The target is a protein of the ubiquitin-like domain superfamily from Hexamita inflata, and the sequence here may represent a single domain of it.

Target sequence: MTQNTRPTNQRAYDPTFSGNIIKIKINTIDLDTKDGFTAYKLRQMIVFTFHLICKPNSFDVYFEDQLLSDTLLTLADYGISNGSSLTLKYKK

The site combines helical residues, including Y40, K41, Q44 and D77, with loop residues such as K55 to N57, S69 to T74, and K91. The binder is an antibody Fv, numbered sequentially along each chain. Its residues are labeled heavy or light to distinguish them from the target's.

Starting design: VH: QVQLQESGPGLVAPSQSLSITCTVSGFSLRISTVNWVRQPPGKGLEWLGMIKHNGSTSYNSALKSRLSISKDNSKSQVFLKMNSLHTDDTARYYCARLNEVDKSYWGQGTTVTVSS VL: DIVLTQSPASLSASVGETVTITCRASGNIGKFLAWYQQKQGKSPQLLVYYAQYLVDGVPSRFSGSGSGTQYSLKINSLQPDDFGSYYCQHIQRYPFTFGGGTKLEIK

This is the structural model for those sequences.
Amino acid sequence: MTQNTRPTNQRAYDPTFSGNIIKIKINTIDLDTKDGFTAYKLRQMIVFTFHLICKPNSFDVYFEDQLLSDTLLTLADYGISNGSSLTLKYKK
Amino acid sequence: QVQLQESGPGLVAPSQSLSITCTVSGFSLRISTVNWVRQPPGKGLEWLGMIKHNGSTSYNSALKSRLSISKDNSKSQVFLKMNSLHTDDTARYYCARLNEVDKSYWGQGTTVTVSS
Amino acid sequence: DIVLTQSPASLSASVGETVTITCRASGNIGKFLAWYQQKQGKSPQLLVYYAQYLVDGVPSRFSGSGSGTQYSLKINSLQPDDFGSYYCQHIQRYPFTFGGGTKLEIK
């Protein structure tokens, strides 16, 4: 299906998840997301939105030096909110 | 390395309570979720509930009134309690770490038989 | 709650055949679906995450596909080690329900 009416960040409006739309930074690059998204969903969004040629398990995501190791927790569970800055590091 | 091990009573009478302990190593309960899953003999997997890093819980809605999950972070232990047992609660009970994108870690499971 | 319906409930096939197991969700799960293999007497093992990616070490004859509410696990060139039960599970939102399972028997 070719629906060209969506920008790359429209996935933040995914109705299957509750929560508030927030703007965060991944390595200084803005990303619209929801605080009710799981860290699992965030990995999928990063791959898609940043056009990465890698699997969702190819990198680690950090917030304030905390690895988002539990991917079933939400961004809000980690204390991530509007304006939060996250760091993405590729695994070897 | 991540490991989980269940310890339970084996045989329990109907109407009594079930208590199972999950002892974990290789990760901290302070930063991770632990899930409980059961499997009746010859049947499929049934998710029971989980406990988050901060102690909050979520339960299978059909069993919620009888379930309680708690933990002791300092002992690396997670506890499952189920009240008002029926023979239908006979199953192998697992604790599991299902919270990594590309990995799952399961205990060996412990069999609980509910019988008079 | 999202209900996962697996089919078939059981399946017999010969070594070398290709089999497909399906999992239908009662609501959109956005590819947040995992496939597990369980050998008799053993704990489940994750095979596929995010509907399509193989866990490291899983043979390439396994493949997952699907989106929305329809998902499949395909096993090409079936081997004796592939018999057992297969379960889908969604991880979109609590409760993280499992499908009813598919028992794969090798002739």

Initially, the heavy chain lies along target D70 to L73 and D77, with CDR-H3 also reaching target Y40 and N57. The light chain surrounds target Y40 and extends to target K55 to N57 on one side and T16 and F17 on the other. Each step modifies the current lead, beginning with this design. All structures and binding effects described here are predicted by computation, not measured.

## Step 1: light Y49R

Light Y49R, in the framework beside CDR-L2, sharply lowers predicted affinity. The tyrosine lies against target N57 and hydrogen-bonds to it, whereas arginine finds no lasting partner. The binder shifts, and although the heavy chain gains interactions with target D77 and K91, light Y50 loses its hydrogen bond to target Y40, and light-chain packing against target K41 and Q44 disappears. The ring probably helps seat the light chain in a way that a flexible, charged side chain cannot. The lead stays as it is.

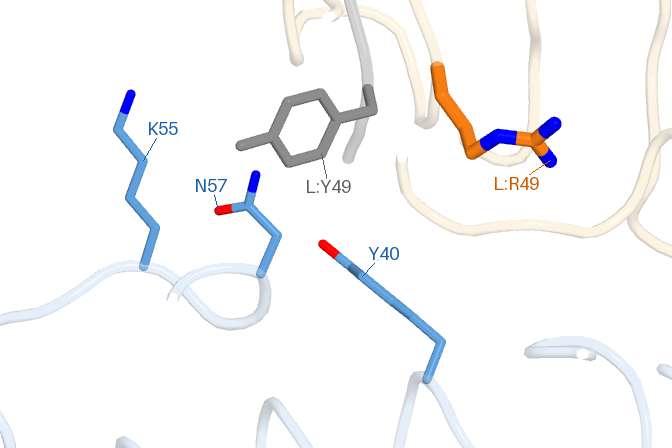
Light Y49R near target Y40, K55 and N57, with the old side chain in gray, the new one in orange and target residues in blue. These views use one predicted model apiece and draw its polar contacts as dashes; the description keeps to bonds found in a majority of the models.

## Step 2: heavy L98A + light Y50V

Heavy L98A + light Y50V is strongly disfavored by the calculation and is dropped. Heavy L98, in CDR-H3, only grazes target L72, while light Y50, in CDR-L2, rests against target Y40 and Q44 and bonds to the former through its backbone. The variant cannot be placed reliably, so its contacts are unknown. Removing the aromatic ring is a plausible cause, but both side chains shrink and their effects cannot be separated.

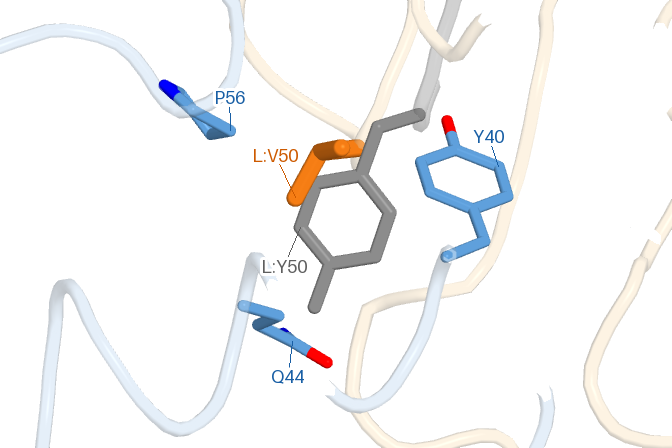
Light Y50V with target Y40, Q44 and P56.

## Step 3: heavy I31T

With heavy I31T in CDR-H1, predicted binding is essentially unchanged. Isoleucine brushes target S69 and D70, and the smaller, polar threonine brushes target D70 and L73, as suits a peripheral position. Light Y94 gains a hydrogen bond to the backbone of target L72 without evident benefit. The change is not kept.

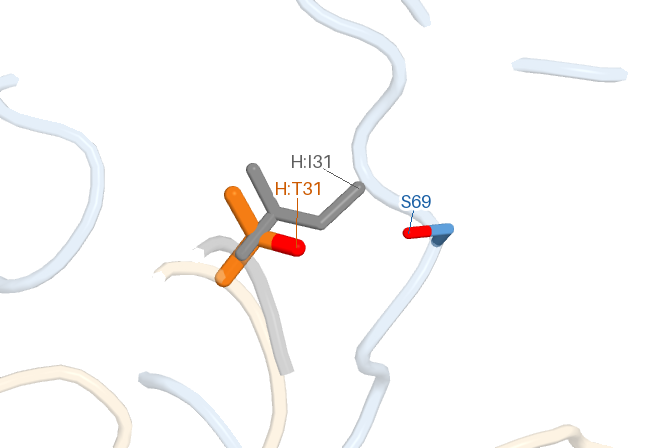
Heavy I31T beside target S69.

## Step 4: heavy V101P

Heavy V101P, in CDR-H3, increases predicted affinity and becomes the current lead. Valine touches target Y40, R43, N57 and T71; proline retains only Y40 and T71. Elsewhere, heavy H53 gains a hydrogen bond to the backbone of target D77, and heavy N99 loses contact with target L72. The contacts alone do not explain the gain. Proline restricts backbone rotation, so it may hold the loop in a shape suited to the site.

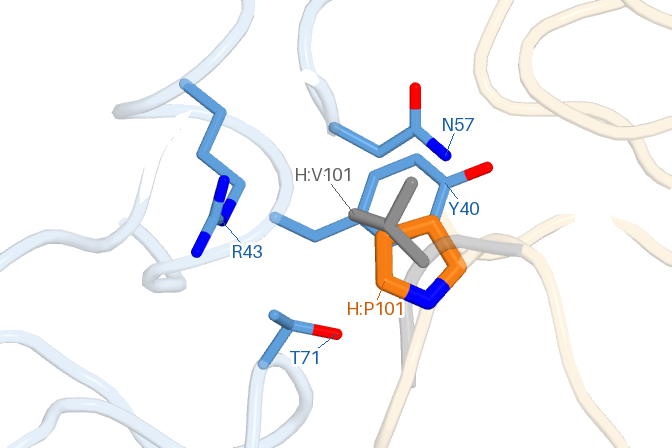
Heavy V101P with target Y40, R43, N57 and T71.

## Step 5: light Y50W

Predicted binding is reduced by light Y50W, which is not retained. In the current lead, this CDR-L2 tyrosine contacts target Y40 and P56 and hydrogen-bonds both to the side chain and to the backbone of target Y40. Tryptophan spreads further, reaching target R43 and Q44, but loses the bond to the target backbone. Broader packing apparently does not make up for the missing tyrosine hydroxyl.

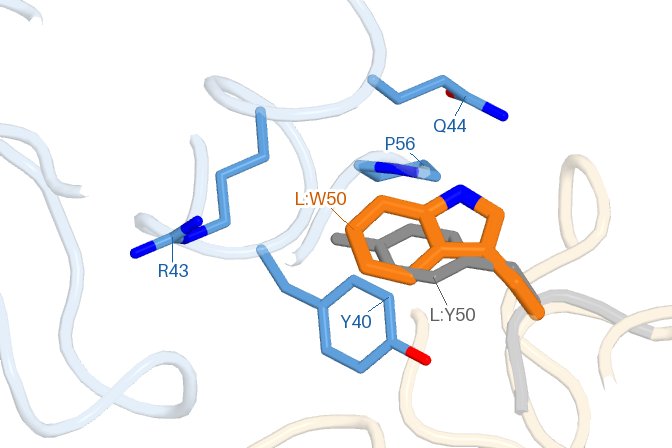
Light Y50W with target Y40, R43, Q44 and P56.

## Step 6: light Y53L + light F96L

Light Y53L + light F96L is expected to hurt binding severely, and the pair is set aside. Light Y53 in CDR-L2 covers target K55 and P56, and light F96 in CDR-L3 meets target L72. With leucines there, no dependable arrangement of the complex emerges. Leucine is hydrophobic but lacks a ring's broad, flat face, which may matter at either position or both.

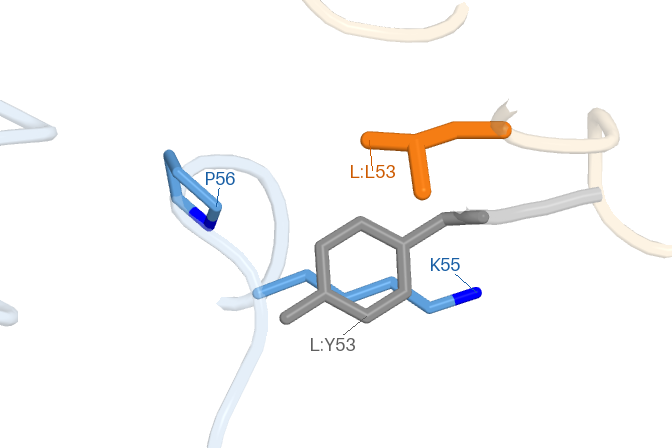
Light Y53L beside target K55 and P56.

## Step 7: heavy L98M + light F32H

Predicted affinity is higher with heavy L98M + light F32H, and both changes enter the lead. Methionine in CDR-H3 touches target L72 as lightly as leucine does. In CDR-L1, histidine preserves the phenylalanine's packing against target Y40, K41 and Q44 and adds a hydrogen bond to that glutamine. A ring with polar nitrogens suits this partly aromatic, partly polar surface. That is an attractive explanation, but neither change is tested alone.

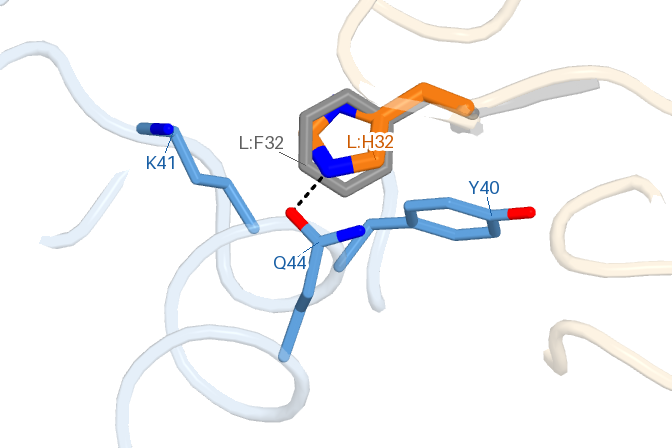
Light F32H with target Y40, K41 and Q44.

## Step 8: light Q92E

Light Q92E, in CDR-L3, improves predicted binding and is carried forward. The glutamine, which initially meets target T16 and F17, has no persistent partner in the current lead. Glutamate is similar in size but negatively charged, and it forms a salt bridge with target K41. This pairing probably accounts for the gain, which comes even as light I91 loses contact with target L72.

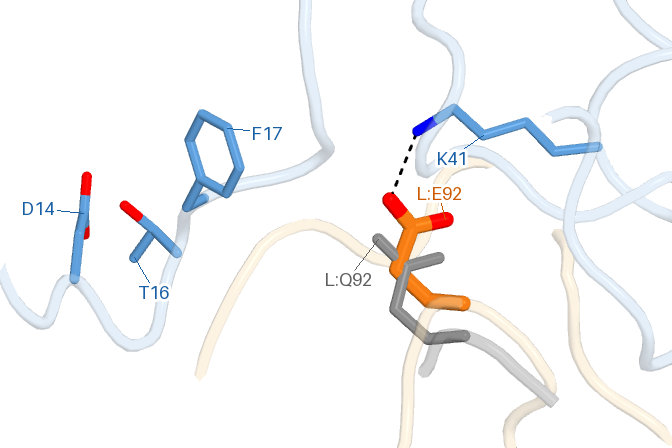
Light Q92E with target D14, T16, F17 and K41.

## Step 9: heavy N99R

Predicted affinity falls steeply with heavy N99R, so asparagine stays. This CDR-H3 residue lies against target D70, hydrogen-bonds to the backbone of target S69, and uses its own backbone to bond with target T71. Arginine merely skims these residues and forms no salt bridge with the aspartate. Heavy M98 and P101 gain some packing, but heavy E100 comes close to the like-charged target D60. A short amide seems to allow a close approach that the long arginine disrupts.

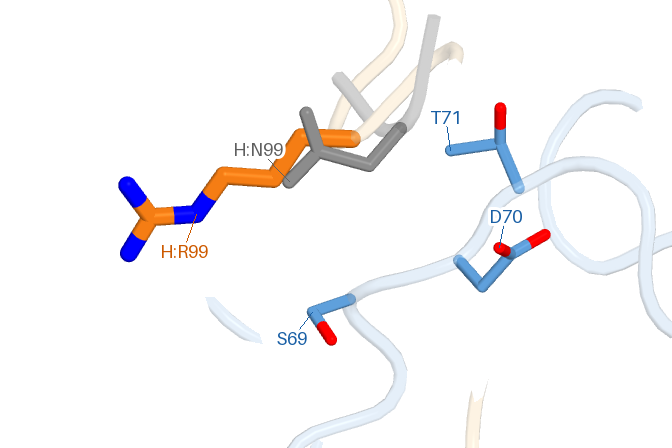
Heavy N99R with target S69, D70 and T71.

## Step 10: heavy T57A + light I91L

Heavy T57A + light I91L leaves predicted affinity about level. Neither threonine nor alanine at the CDR-H2 position engages the target consistently, and in CDR-L3 leucine meets target Y40 just as isoleucine does. Heavy M50 gains contact with target L72, and light E92 packs against target K41, but these additions bring no clear advantage. The lead remains the same.

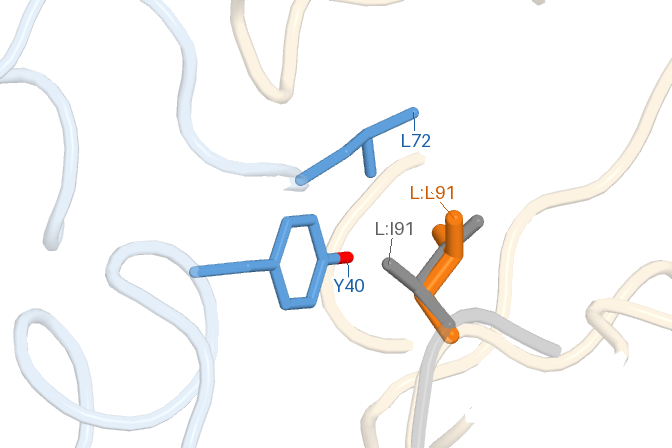
Light I91L with target Y40 and L72.

## Step 11: light I91L + light Y94R

Light I91L + light Y94R, both in CDR-L3, lowers predicted affinity and is not adopted. Leucine again preserves the contact with target Y40. Light Y94 rests on target T74 and hydrogen-bonds to the backbone of target L72; arginine trades these for a salt bridge with target D77. Heavy T33 also loses packing against target D70 and L73, and heavy N99 loses its bond to target S69. Given step 10, arginine is the likelier cause, suggesting that a new salt bridge can cost more than it supplies.

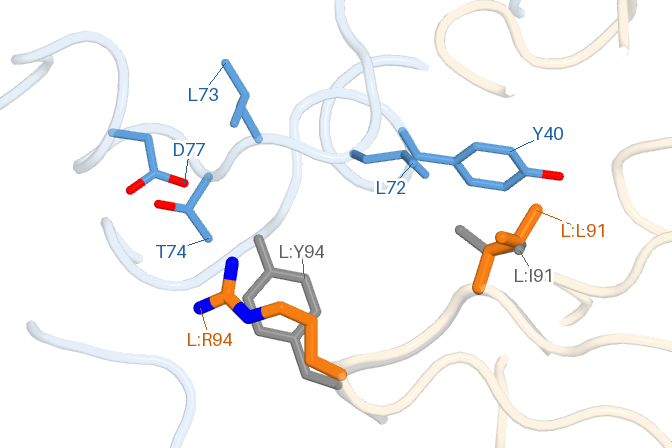
Light Y94R and light I91L with target Y40, L72, L73, T74 and D77.

## Step 12: light Y50E

The calculation heavily disfavors light Y50E, and tyrosine remains in CDR-L2. Glutamate still touches and hydrogen-bonds to target Y40, but loses the backbone-mediated bonds and the packing against target Q44 and P56. Small packing gains by light H32 and I91 accompany the loss of the heavy E100 salt bridge to target K91 and the heavy P101 contact with target T71. Together with step 5, this suggests that the position needs both a ring and a well-placed hydroxyl.

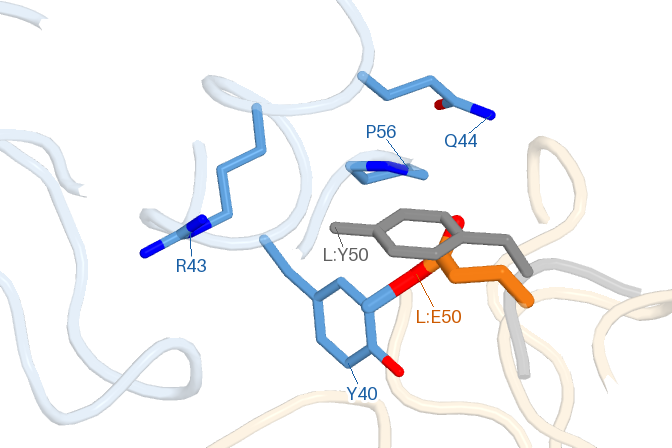
Light Y50E with target Y40, R43, Q44 and P56.

## Step 13: light K31H

Light K31H, in CDR-L1, makes no appreciable difference to predicted binding. Both side chains only graze target Q44, so the lysine's charge appears to matter little here. Heavy M50 again picks up contact with target L72 without clear benefit, and the lead keeps its lysine.

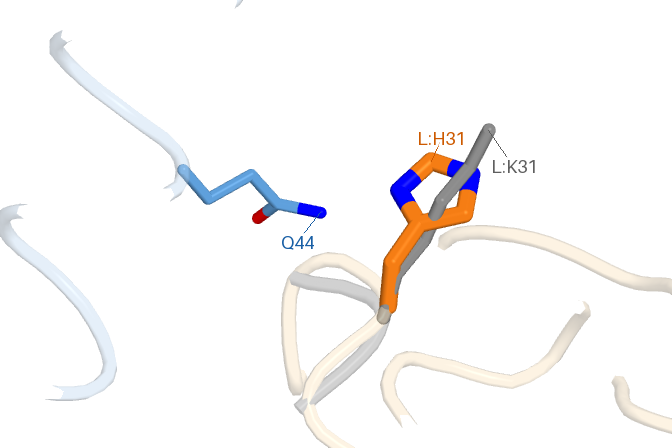
Light K31H beside target Q44.

## Step 14: light I91L

Predicted affinity holds steady with light I91L alone. Either branched hydrophobic side chain can evidently sit against target Y40 from this CDR-L3 position, and isoleucine is retained. The result strengthens the inference that light Y94R causes the decrease in step 11.

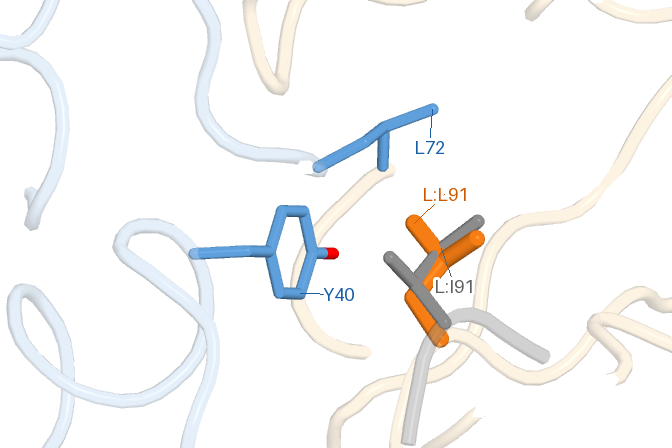
Light I91L next to target Y40 and L72.

## Step 15: heavy E100D + light E92A

Heavy E100D + light E92A greatly reduces predicted binding and is discarded. Heavy E100 in CDR-H3 forms a salt bridge with target K91, and light E92 in CDR-L3 forms one with target K41. Aspartate keeps the charge but seems too short to reach, only brushing target S69 and T71, while alanine has no charge and just grazes target F17. The hydrogen bonds from heavy N99 to target S69 and from light H32 to target Q44 also disappear. How the loss divides between the changes is unknown.

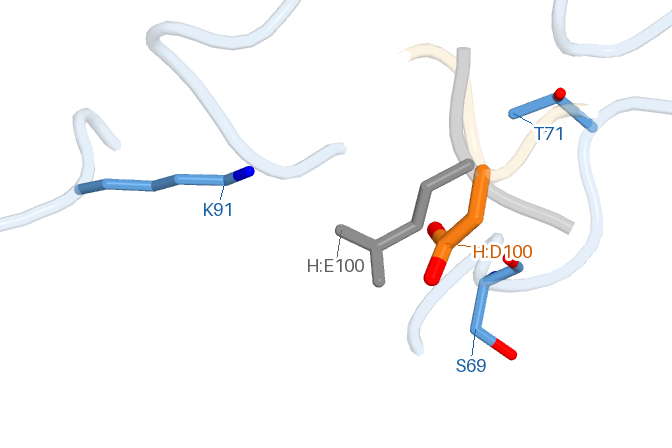
Heavy E100D with target S69, T71 and K91.

## The resulting design

The best design is the lead from step 8, carrying heavy L98M + heavy V101P + light F32H + light Q92E. Its predicted affinity is much higher than that of the starting design, and its interface is modelled with confidence.

Final design: VH: QVQLQESGPGLVAPSQSLSITCTVSGFSLRISTVNWVRQPPGKGLEWLGMIKHNGSTSYNSALKSRLSISKDNSKSQVFLKMNSLHTDDTARYYCARMNEPDKSYWGQGTTVTVSS VL: DIVLTQSPASLSASVGETVTITCRASGNIGKHLAWYQQKQGKSPQLLVYYAQYLVDGVPSRFSGSGSGTQYSLKINSLQPDDFGSYYCQHIERYPFTFGGGTKLEIK

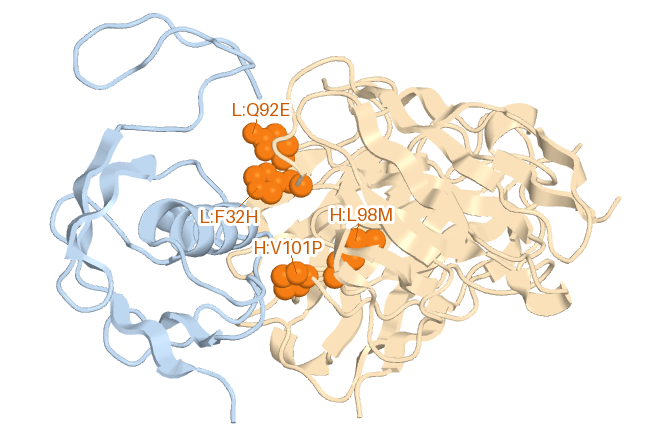
The whole final complex, with the target in pale blue, the binder in pale orange and side chains that differ from the start as orange spheres.

## What the predictions favor

Around target Y40 and Q44, the predictions favor tyrosine at light 50, with isoleucine or leucine at light 91. Histidine at light 32 also fits, though it is tested only alongside methionine at heavy 98. Tyrosine is preferred at light 49, against target N57, and at light 94, against target L72 and T74. The rings at light 53 and 96 are best retained, although their separate contributions are unresolved.

Along target S69 to T71, the calculation favors a closely fitted CDR-H3, with asparagine at heavy 99 and proline at heavy 101. Glutamates at light 92 and heavy 100 have the charge and reach to pair with target K41 and K91, respectively. Heavy T33, K52 and H53 engage target D70, L73 and D77, and heavy D102 bonds to target N57, but none is varied. Heavy 31, heavy 57 and light 31 tolerate the substitutions tried.

The changes predicted to hurt are arginine at light 49, heavy 99 and probably light 94, tryptophan or glutamate at light 50, and shortening both glutamates together. Added contacts appear most useful when they leave the existing aromatic packing and backbone hydrogen bonds intact.